Q: What is the target, and where is the site?

A: It is a YugN-like family protein from Bacillaceae, possibly a single domain. The site spans two helices, neighbouring strands and loops, and the C-terminal tail.

Q: The target sequence is: MKFKENKLEGVIIEFQVLEEIMNESGFDYQFDYERVTFDYKMIDEVKNDTYYFRIPAHVEQGEIPKAGSTVRMMVPYVGKHYYPHGIEYDEEFPTRVLDKCAQKLNLVQGKIEAEKQD

The starting antibody Fv is: VH: QVQLVQSGAEVKKPGSSVKVSCKASGGIISSLAISWVRQAPGQGLEWMGWIIPFYDKTNYAQKFQGRVIITADESSNTAYMELNSLKSEDTAVYYCAKNARGWRGSGSPRSPTRMYIWGQGTMVTVSS VL: DIVLTQTPLSLPVSLGDQASISCRSSQSLLGSNGYSRLHWYLQKPGQSPKLLIYKVSFQFSGVPDRFSGSGSGTDFTLKISRVEAEDLGVYFCSQDTLNGPTTFGAGTKLELK

The two are predicted to dock like this:
């Protein structure tokens, strides 16, 4: 499921600045070629289901994670992990999971906006 | 995770200079922003200046302008603070600290903000 | 330079008390993006300062939920809902508004009665 209404998509930000914000917000990350994906894991203990809220970014300038590199943020999304099949994105998600994603999205957006220097 | 380790305590005479080192580990000094802050015995905190080594930019508090030199050396992964023309009033613990940095849409560097990783401090005593 | 005035300078408490520390700025810290660059540090005896709260109300990583910050413009407050022994020390507010140098308040010593 994509979070098309967001304030992140298209933001160009230095990778080190973004990494610090995302780490402080409880996200890990992984590189895949010229992309970085920040992951927030959620477990529904009642159903024993695992969900991932993901915030991708693509290299804009330089080489991540090197000093001075920048990324362009992309559309956030959530998926459910089906072991061993992988993660599924095209389904209905529990309200509790979507509310947590919205909470984390708002947190990250607020921190990024707070660090902006016009 | 970045850690900052400072050089040892120093005893200096008035009129001399001191150069305190701040070695980074778990990160590359050129990717950081580093502030220097001092604290006289029993007193509050006083910001001296910052450096952003990648952009070769410094900013000094007006009080220290002309007496302080903040530098960084990428080969040793170390920042330095040099304070010249020392007086007894310069007796203090000197801290280095890693700043967070802001951002702008073009990716240009912006002023450092809050200090969230601190070195252990270096006592500098100025006495005759 | 922006002057930060902290009150009280000394705050005697019993463990479990609620504590409230004020920081007042000589001019507005409100940025064009609606945020104030006002931060709170704790310095425990014999230690380096540690960041608690940044930009008024953002908790730094690992800081307990009993710490909260509020305020806007010129008046800011740090609250501790239930003081623990590890919270004792000196609290500093700090600002780094773009138009001048970073400055600190004089500090508030949180100590046992």
């Amino acid at each position: 499921m994509k979070f098309k209404e967001n304030k992140l998509e298209g933001v160009i930000i230095e990778f080190q600045v973004l990494e610090e914000i995302m780490n402080e917000s409880g996200f890990d990350y992984q590189f895949d070629y010229e992309r970085v994906t920040f992951d927030y894991k959620m477990i529904d203990e009642v159903k024993n289901d695992t969900y991932y809220f993901r915030i991708p970014a693509h290299v804009e300038q330089g080489e991540i994670p090197k000093a001075g590199s920048t990324v362009r943020m992309m559309v956030p999304y959530v998926g459910k992990h089906y072991y061993p099949h992988g993660i599924e994105y095209d389904e209905e998600f529990p309200t509790r999971v979507l509310d947590k994603c919205a909470q984390k999205l708002n947190l990250v957006q607020g921190k990024i906006e707070a660090e902006k220097q016009d | 995770q970045v850690q900052l380790v400072q050089s040892g305590a120093e005893v200096k005479k008035p009129g001399s200079s001191v150069k305190v080192s701040c070695k980074a580990s778990g990160g590359i000094i050129s990717s950081l922003a580093i502030s220097w802050v001092r604290q006289a015995p029993g007193q509050g905190l006083e910001w001296m200046g910052w450096i952003i080594p990648f952009y070769d930019k410094t900013n000094y508090a007006q009080k220290f302008q002309g007496r302080v030199i903040i530098t960084a050396d990428e080969s040793s992964n170390t920042a330095y603070m040099e304070l010249n023309s020392l007086k007894s009033e310069d007796t203090a613990v000197y801290y280095c600290a890693k700043n967070a940095r802001g951002w702008r849409g073009s990716g240009s560097p912006r002023s450092p903000t809050r200090m969230y990783i601190w070195g252990q401090g270096t006592m500098v005593t100025v006495s005759s | 330079d922006i002057v930060l005035t902290q009150t009280p300078l000394s705050l005697p408490v019993s463990l479990g008390d609620q504590a409230s520390i004020s920081c007042r700025s000589s001019q507005s810290l409100l940025g064009s993006n609606g945020y104030s660059r006002l931060h709170w540090y704790l310095q425990k005896p014999g230690q380096s300062p540690k960041l608690l709260i940044y930009k008024v109300s953002f908790q730094f990583s690992g800081v307990p939920d009993r710490f909260s910050g509020s305020g806007s413009g010129t008046d800011f407050t740090l609250k501790i809902s239930r003081v623990e022994a590890e919270d004792l020390g000196v609290y500093f507010c700090s600002q780094d508004t773009l138009n001048g140098p970073t400055t600190f308040g004089a500090g508030t010593k949180l100590e046992l009665k």

How are variants judged?

A: Each is compared with the incumbent, the best design so far. All structures and effects are computed predictions of the interface, not measurements. Numbering is sequential along each chain, and residues without a VH or VL label are the target's.

Q: The first variant has VH S to P at position 31 and G to D at position 102. The serine hydrogen-bonds to Q16 through its backbone; the glycine grazes V17, E115 and Q117. Beneficial, detrimental or neutral?

A: Detrimental, by prediction, with no reliable pose. Proline may distort CDR-H1, or aspartate may repel E115; the effects cannot be separated.

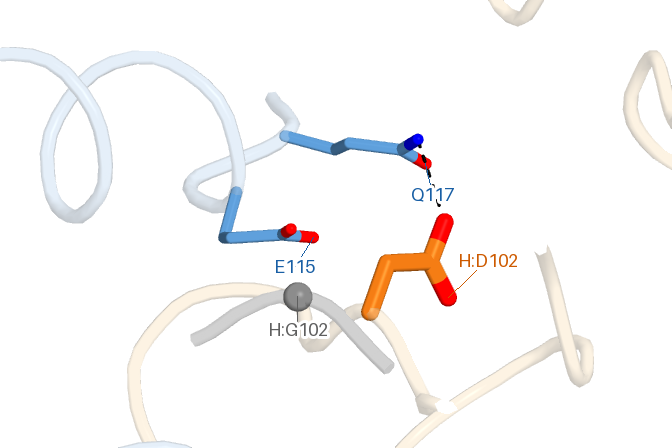
VH G to D at position 102 near E115 and Q117, with the old side chain gray, the new orange and target residues blue. In every panel, a dashed line is a polar contact in that particular model; the description keeps to bonds found in a majority of the models.

Q: How does VL K to S at position 55 alter the interaction? This CDR-L2 lysine salt-bridges E115 and meets A114 through packing and a hydrogen bond.

A: The predicted interaction is enhanced, and the edit carries forward. Serine only brushes A114, but VL N33 gains packing on E113 and VL F58 on L107. Perhaps the smaller residue lets its neighbours settle closer, outweighing the lost salt bridge.

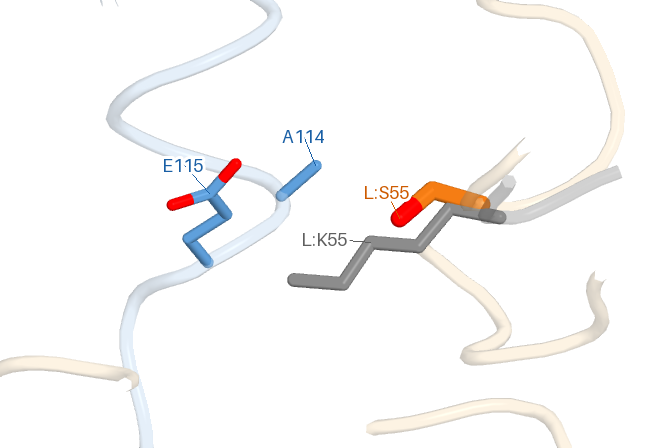
VL K to S at position 55, with A114 and E115.

Q: Keep, cut or indifferent: VL S to A at position 32 with L to A at position 98? The serine hydrogen-bonds to D118 and the leucine rests against Q117.

A: Cut; predicted binding worsens and the pose is uncertain. Removing a hydroxyl and a packing surface together may loosen the hold on the tail.

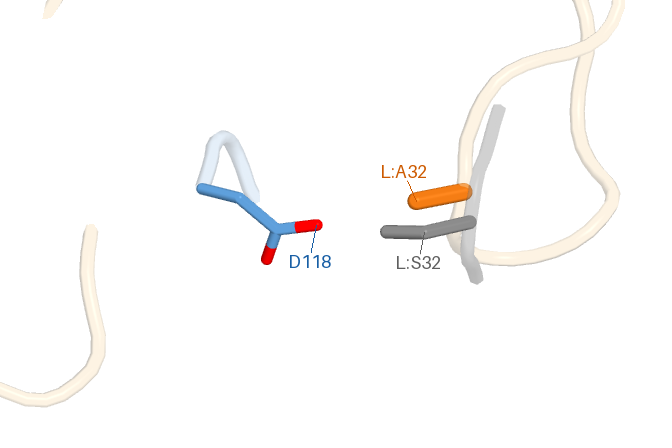
VL S to A at position 32, with D118.

Q: Does VH Y to T at position 55 help or hurt? This CDR-H2 tyrosine lightly touches E14 and G68.

A: It is predicted to hurt, and no dependable pose emerges. Such faint contacts hardly explain that, though the ring may support the loop.

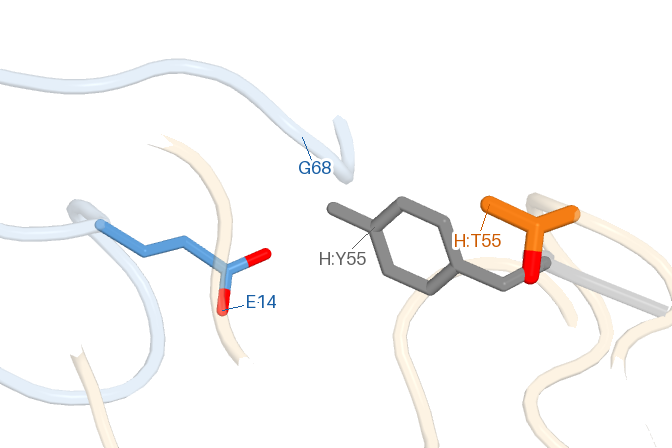
VH Y to T at position 55, with E14 and G68.

Q: Next come VH W to Y at position 103 and VL F to P at position 58. The CDR-H3 tryptophan packs against V11, I13, V17, I112, E115 and K116, hydrogen-bonds to the I112 backbone, and pairs backbones with E115 and Q117. The phenylalanine covers L107, G110, K111 and A114. Which label fits?

A: Strongly detrimental in the prediction, with no trustworthy pose. A smaller ring could underfill the hydrophobic patch, or proline could bend CDR-L2 and sacrifice its helix packing.

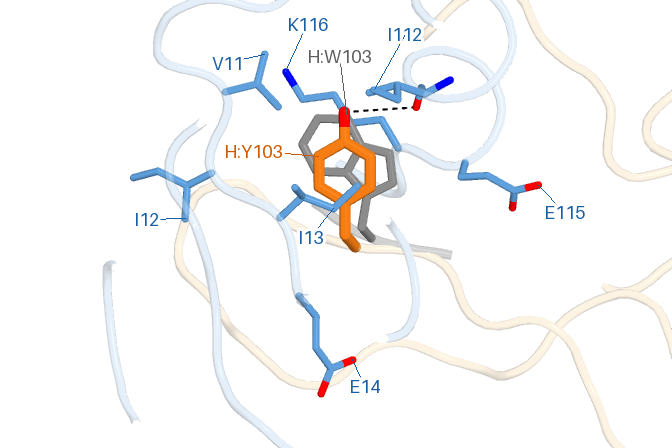
VH W to Y at position 103, with V11, I13, I112, E115 and K116.

Q: What happens with VH F to W at position 54 and R to Y at position 101? The phenylalanine lies on A67 and G68; the arginine salt-bridges E14 and hydrogen-bonds to Q16.

A: The computed interaction is diminished, and the placement is unreliable. Tyrosine cannot replace the charge, and tryptophan may crowd the target loop.

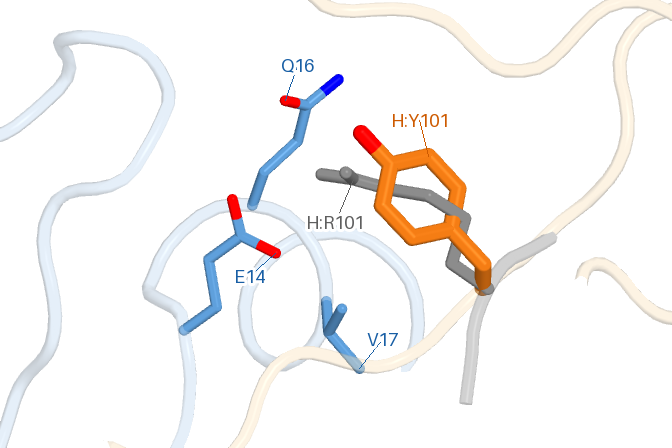
VH R to Y at position 101, laid onto the earlier design's pose, with E14, Q16 and V17.

Q: What is the call on VL Y to D at position 35? This CDR-L1 tyrosine packs against E113 and A114.

A: Cut; predicted binding worsens sharply, without a credible pose. Aspartate probably both loses the ring's packing and repels E113.

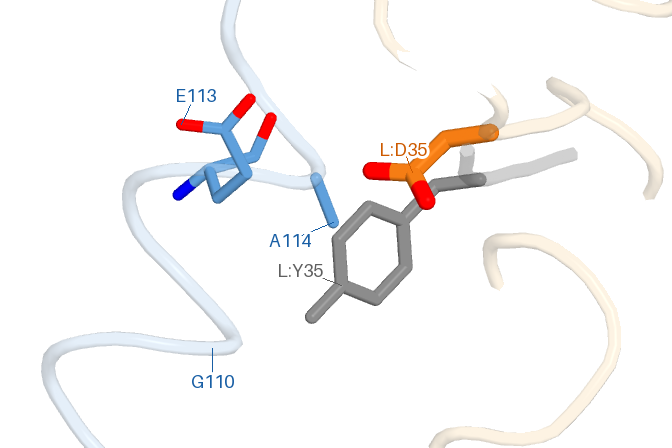
VL Y to D at position 35, with G110, E113 and A114.

Q: Does VH W to Y at position 103 help or hurt alongside VH S to R at position 111? The tryptophan occupies the hydrophobic patch, and the serine's backbone bonds to Q117.

A: The pair is predicted to help greatly and joins the incumbent. Both new residues preserve the old contacts. VH R104 gains Q117, VL N33 the A114 backbone and VL Y35 G110, while VH R110 leaves Q117 and VL F58 leaves A114. Extra positive charge may suit this acidic site, but neither edit is isolated. Since tyrosine fits here, proline probably caused the earlier loss.

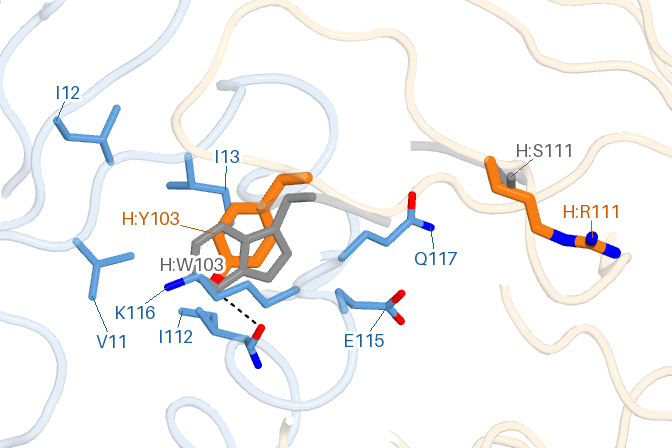
VH W to Y at position 103 and S to R at position 111, with V11, I13, I112, E115 and Q117.

Q: Which label suits VH R to L at position 110 with VL Y to I at position 35? The arginine now salt-bridges E14; the tyrosine covers G110, E113 and A114.

A: Detrimental, as modelled. Leucine contacts Q117 instead, and isoleucine misses G110. The new VH R104 and VL N33 contacts also disappear. Lost charge, reduced helix coverage or both could be responsible.

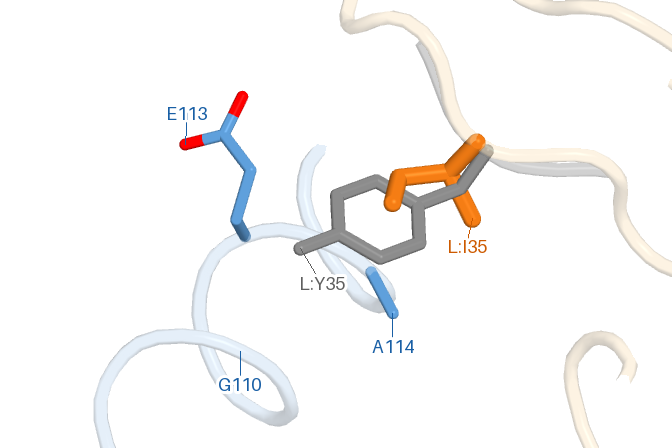
VL Y to I at position 35, with G110, E113 and A114.

Q: How does VH K to R at position 98, a salt-bridge partner of E20, alter things?

A: The predicted interaction is essentially unaltered, so lysine stays. Arginine makes the same bridge, suggesting either positive side chain serves.

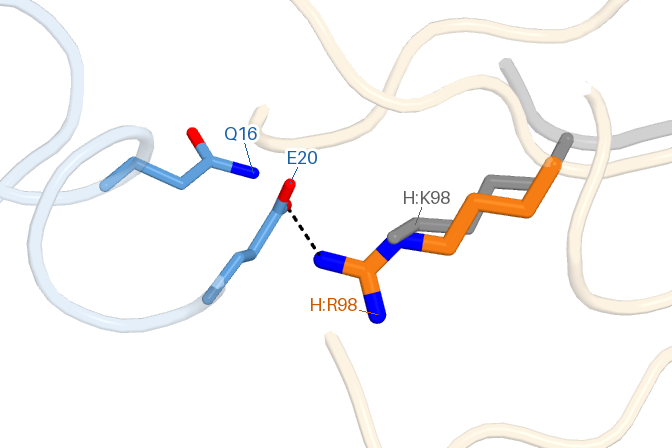
VH K to R at position 98, with Q16 and E20.

Q: Keep or cut VH G to Q at position 102? The glycine skims E14, V17, E115 and Q117.

A: Cut; expected binding worsens. Glutamine packs on E115 and Q117, and other VH contacts appear, but VL N33 loses its A114 bond. Together with the aspartate variant, this suggests little room for a side chain.

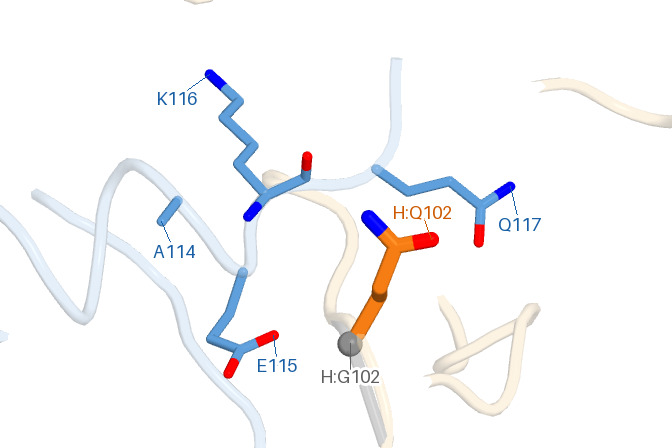
VH G to Q at position 102, with A114, E115, K116 and Q117.

Q: Does VL Y to W at position 54 help or hurt? This framework tyrosine packs on E24 and hydrogen-bonds to it.

A: It helps in the prediction and is retained. Tryptophan keeps both contacts and adds packing on K111 and E115, probably because its broader ring spans the two helices.

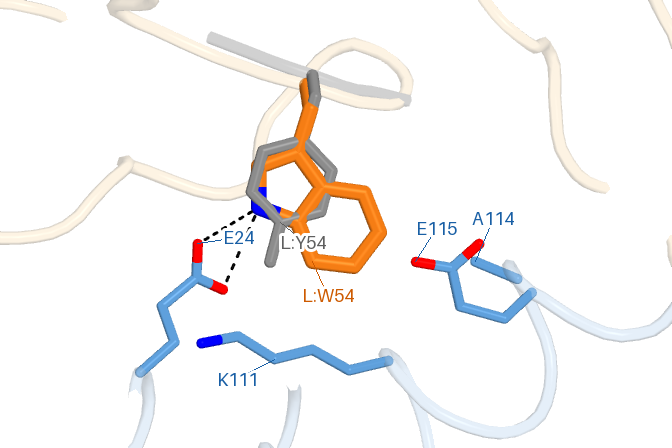
VL Y to W at position 54, with E24, K111 and E115.

Q: How would you label VH R to Y at position 101 alone? The arginine still engages E14 and Q16.

A: Detrimental, computationally. Tyrosine merely leans on Q16. VH Y116 gains packing on E20, but VL N33 and VL R37 lose bonds to the A114 and K116 backbones, respectively. The missing salt bridge is the likely cause.

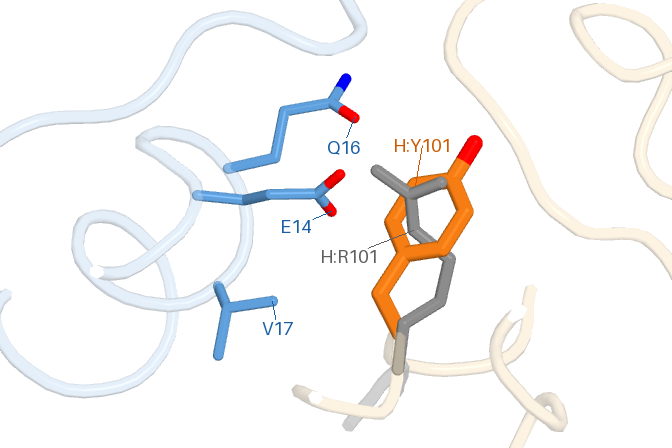
VH R to Y at position 101, with E14, Q16 and V17.

Q: What is the effect of VH G to E at position 107 with VL F to S at position 60? The glycine has no stable contact, and the phenylalanine just grazes E24.

A: The predicted interaction is enhanced, and both edits stay. Neither position gains contacts, but VH G102 adds a backbone bond to E115 and VH Y103 reaches I12. The cause is unclear, though CDR-H3 may shift.

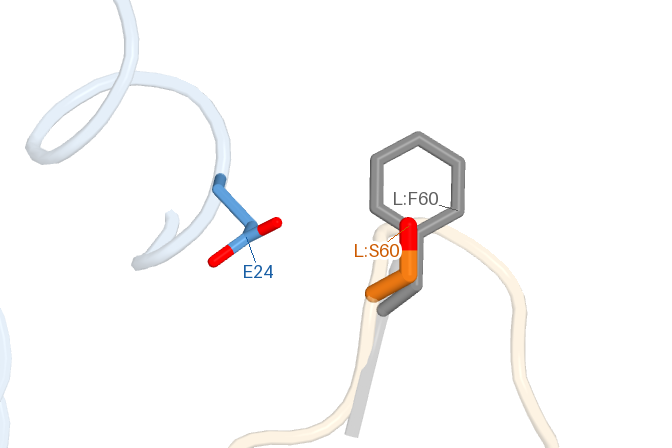
VL F to S at position 60, with E24.

Q: Which design is best overall?

A: That last variant, predicted to be far better than the start, with a confident interface. It carries VH Y103, E107 and R111, and VL W54, S55 and S60: VH: QVQLVQSGAEVKKPGSSVKVSCKASGGIISSLAISWVRQAPGQGLEWMGWIIPFYDKTNYAQKFQGRVIITADESSNTAYMELNSLKSEDTAVYYCAKNARGYRGSESPRRPTRMYIWGQGTMVTVSS VL: DIVLTQTPLSLPVSLGDQASISCRSSQSLLGSNGYSRLHWYLQKPGQSPKLLIWSVSFQSSGVPDRFSGSGSGTDFTLKISRVEAEDLGVYFCSQDTLNGPTTFGAGTKLELK

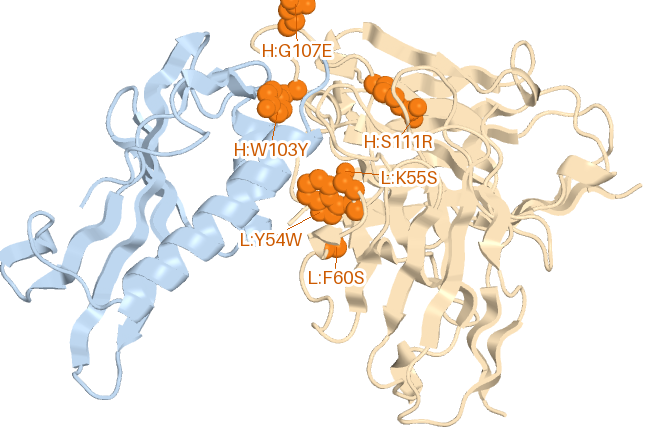
The final complex, target pale blue and binder pale orange, with side chains that differ from the start as orange spheres.

Q: What does this target want from a binder?

A: The predictions favor an aromatic at VH 103 against V11, I13, V17 and I112, with CDR-H3 backbone bonds to E115 and Q117. They favor positive side chains facing acids: VH R101 for E14, lysine or arginine at VH 98 for E20, and the untested VH R114 for E115. Aromatics at VL 35, 54 and 58 cover the C-terminal helix, and tyrosine suits VH 55.

They also favor small residues at VH 102 and VL 55, even at the cost of the latter's salt bridge. They disfavor aspartate beside E113, tyrosine at VH 101, trimming VL 32 and 98 together and, less certainly, proline in the contacting loops.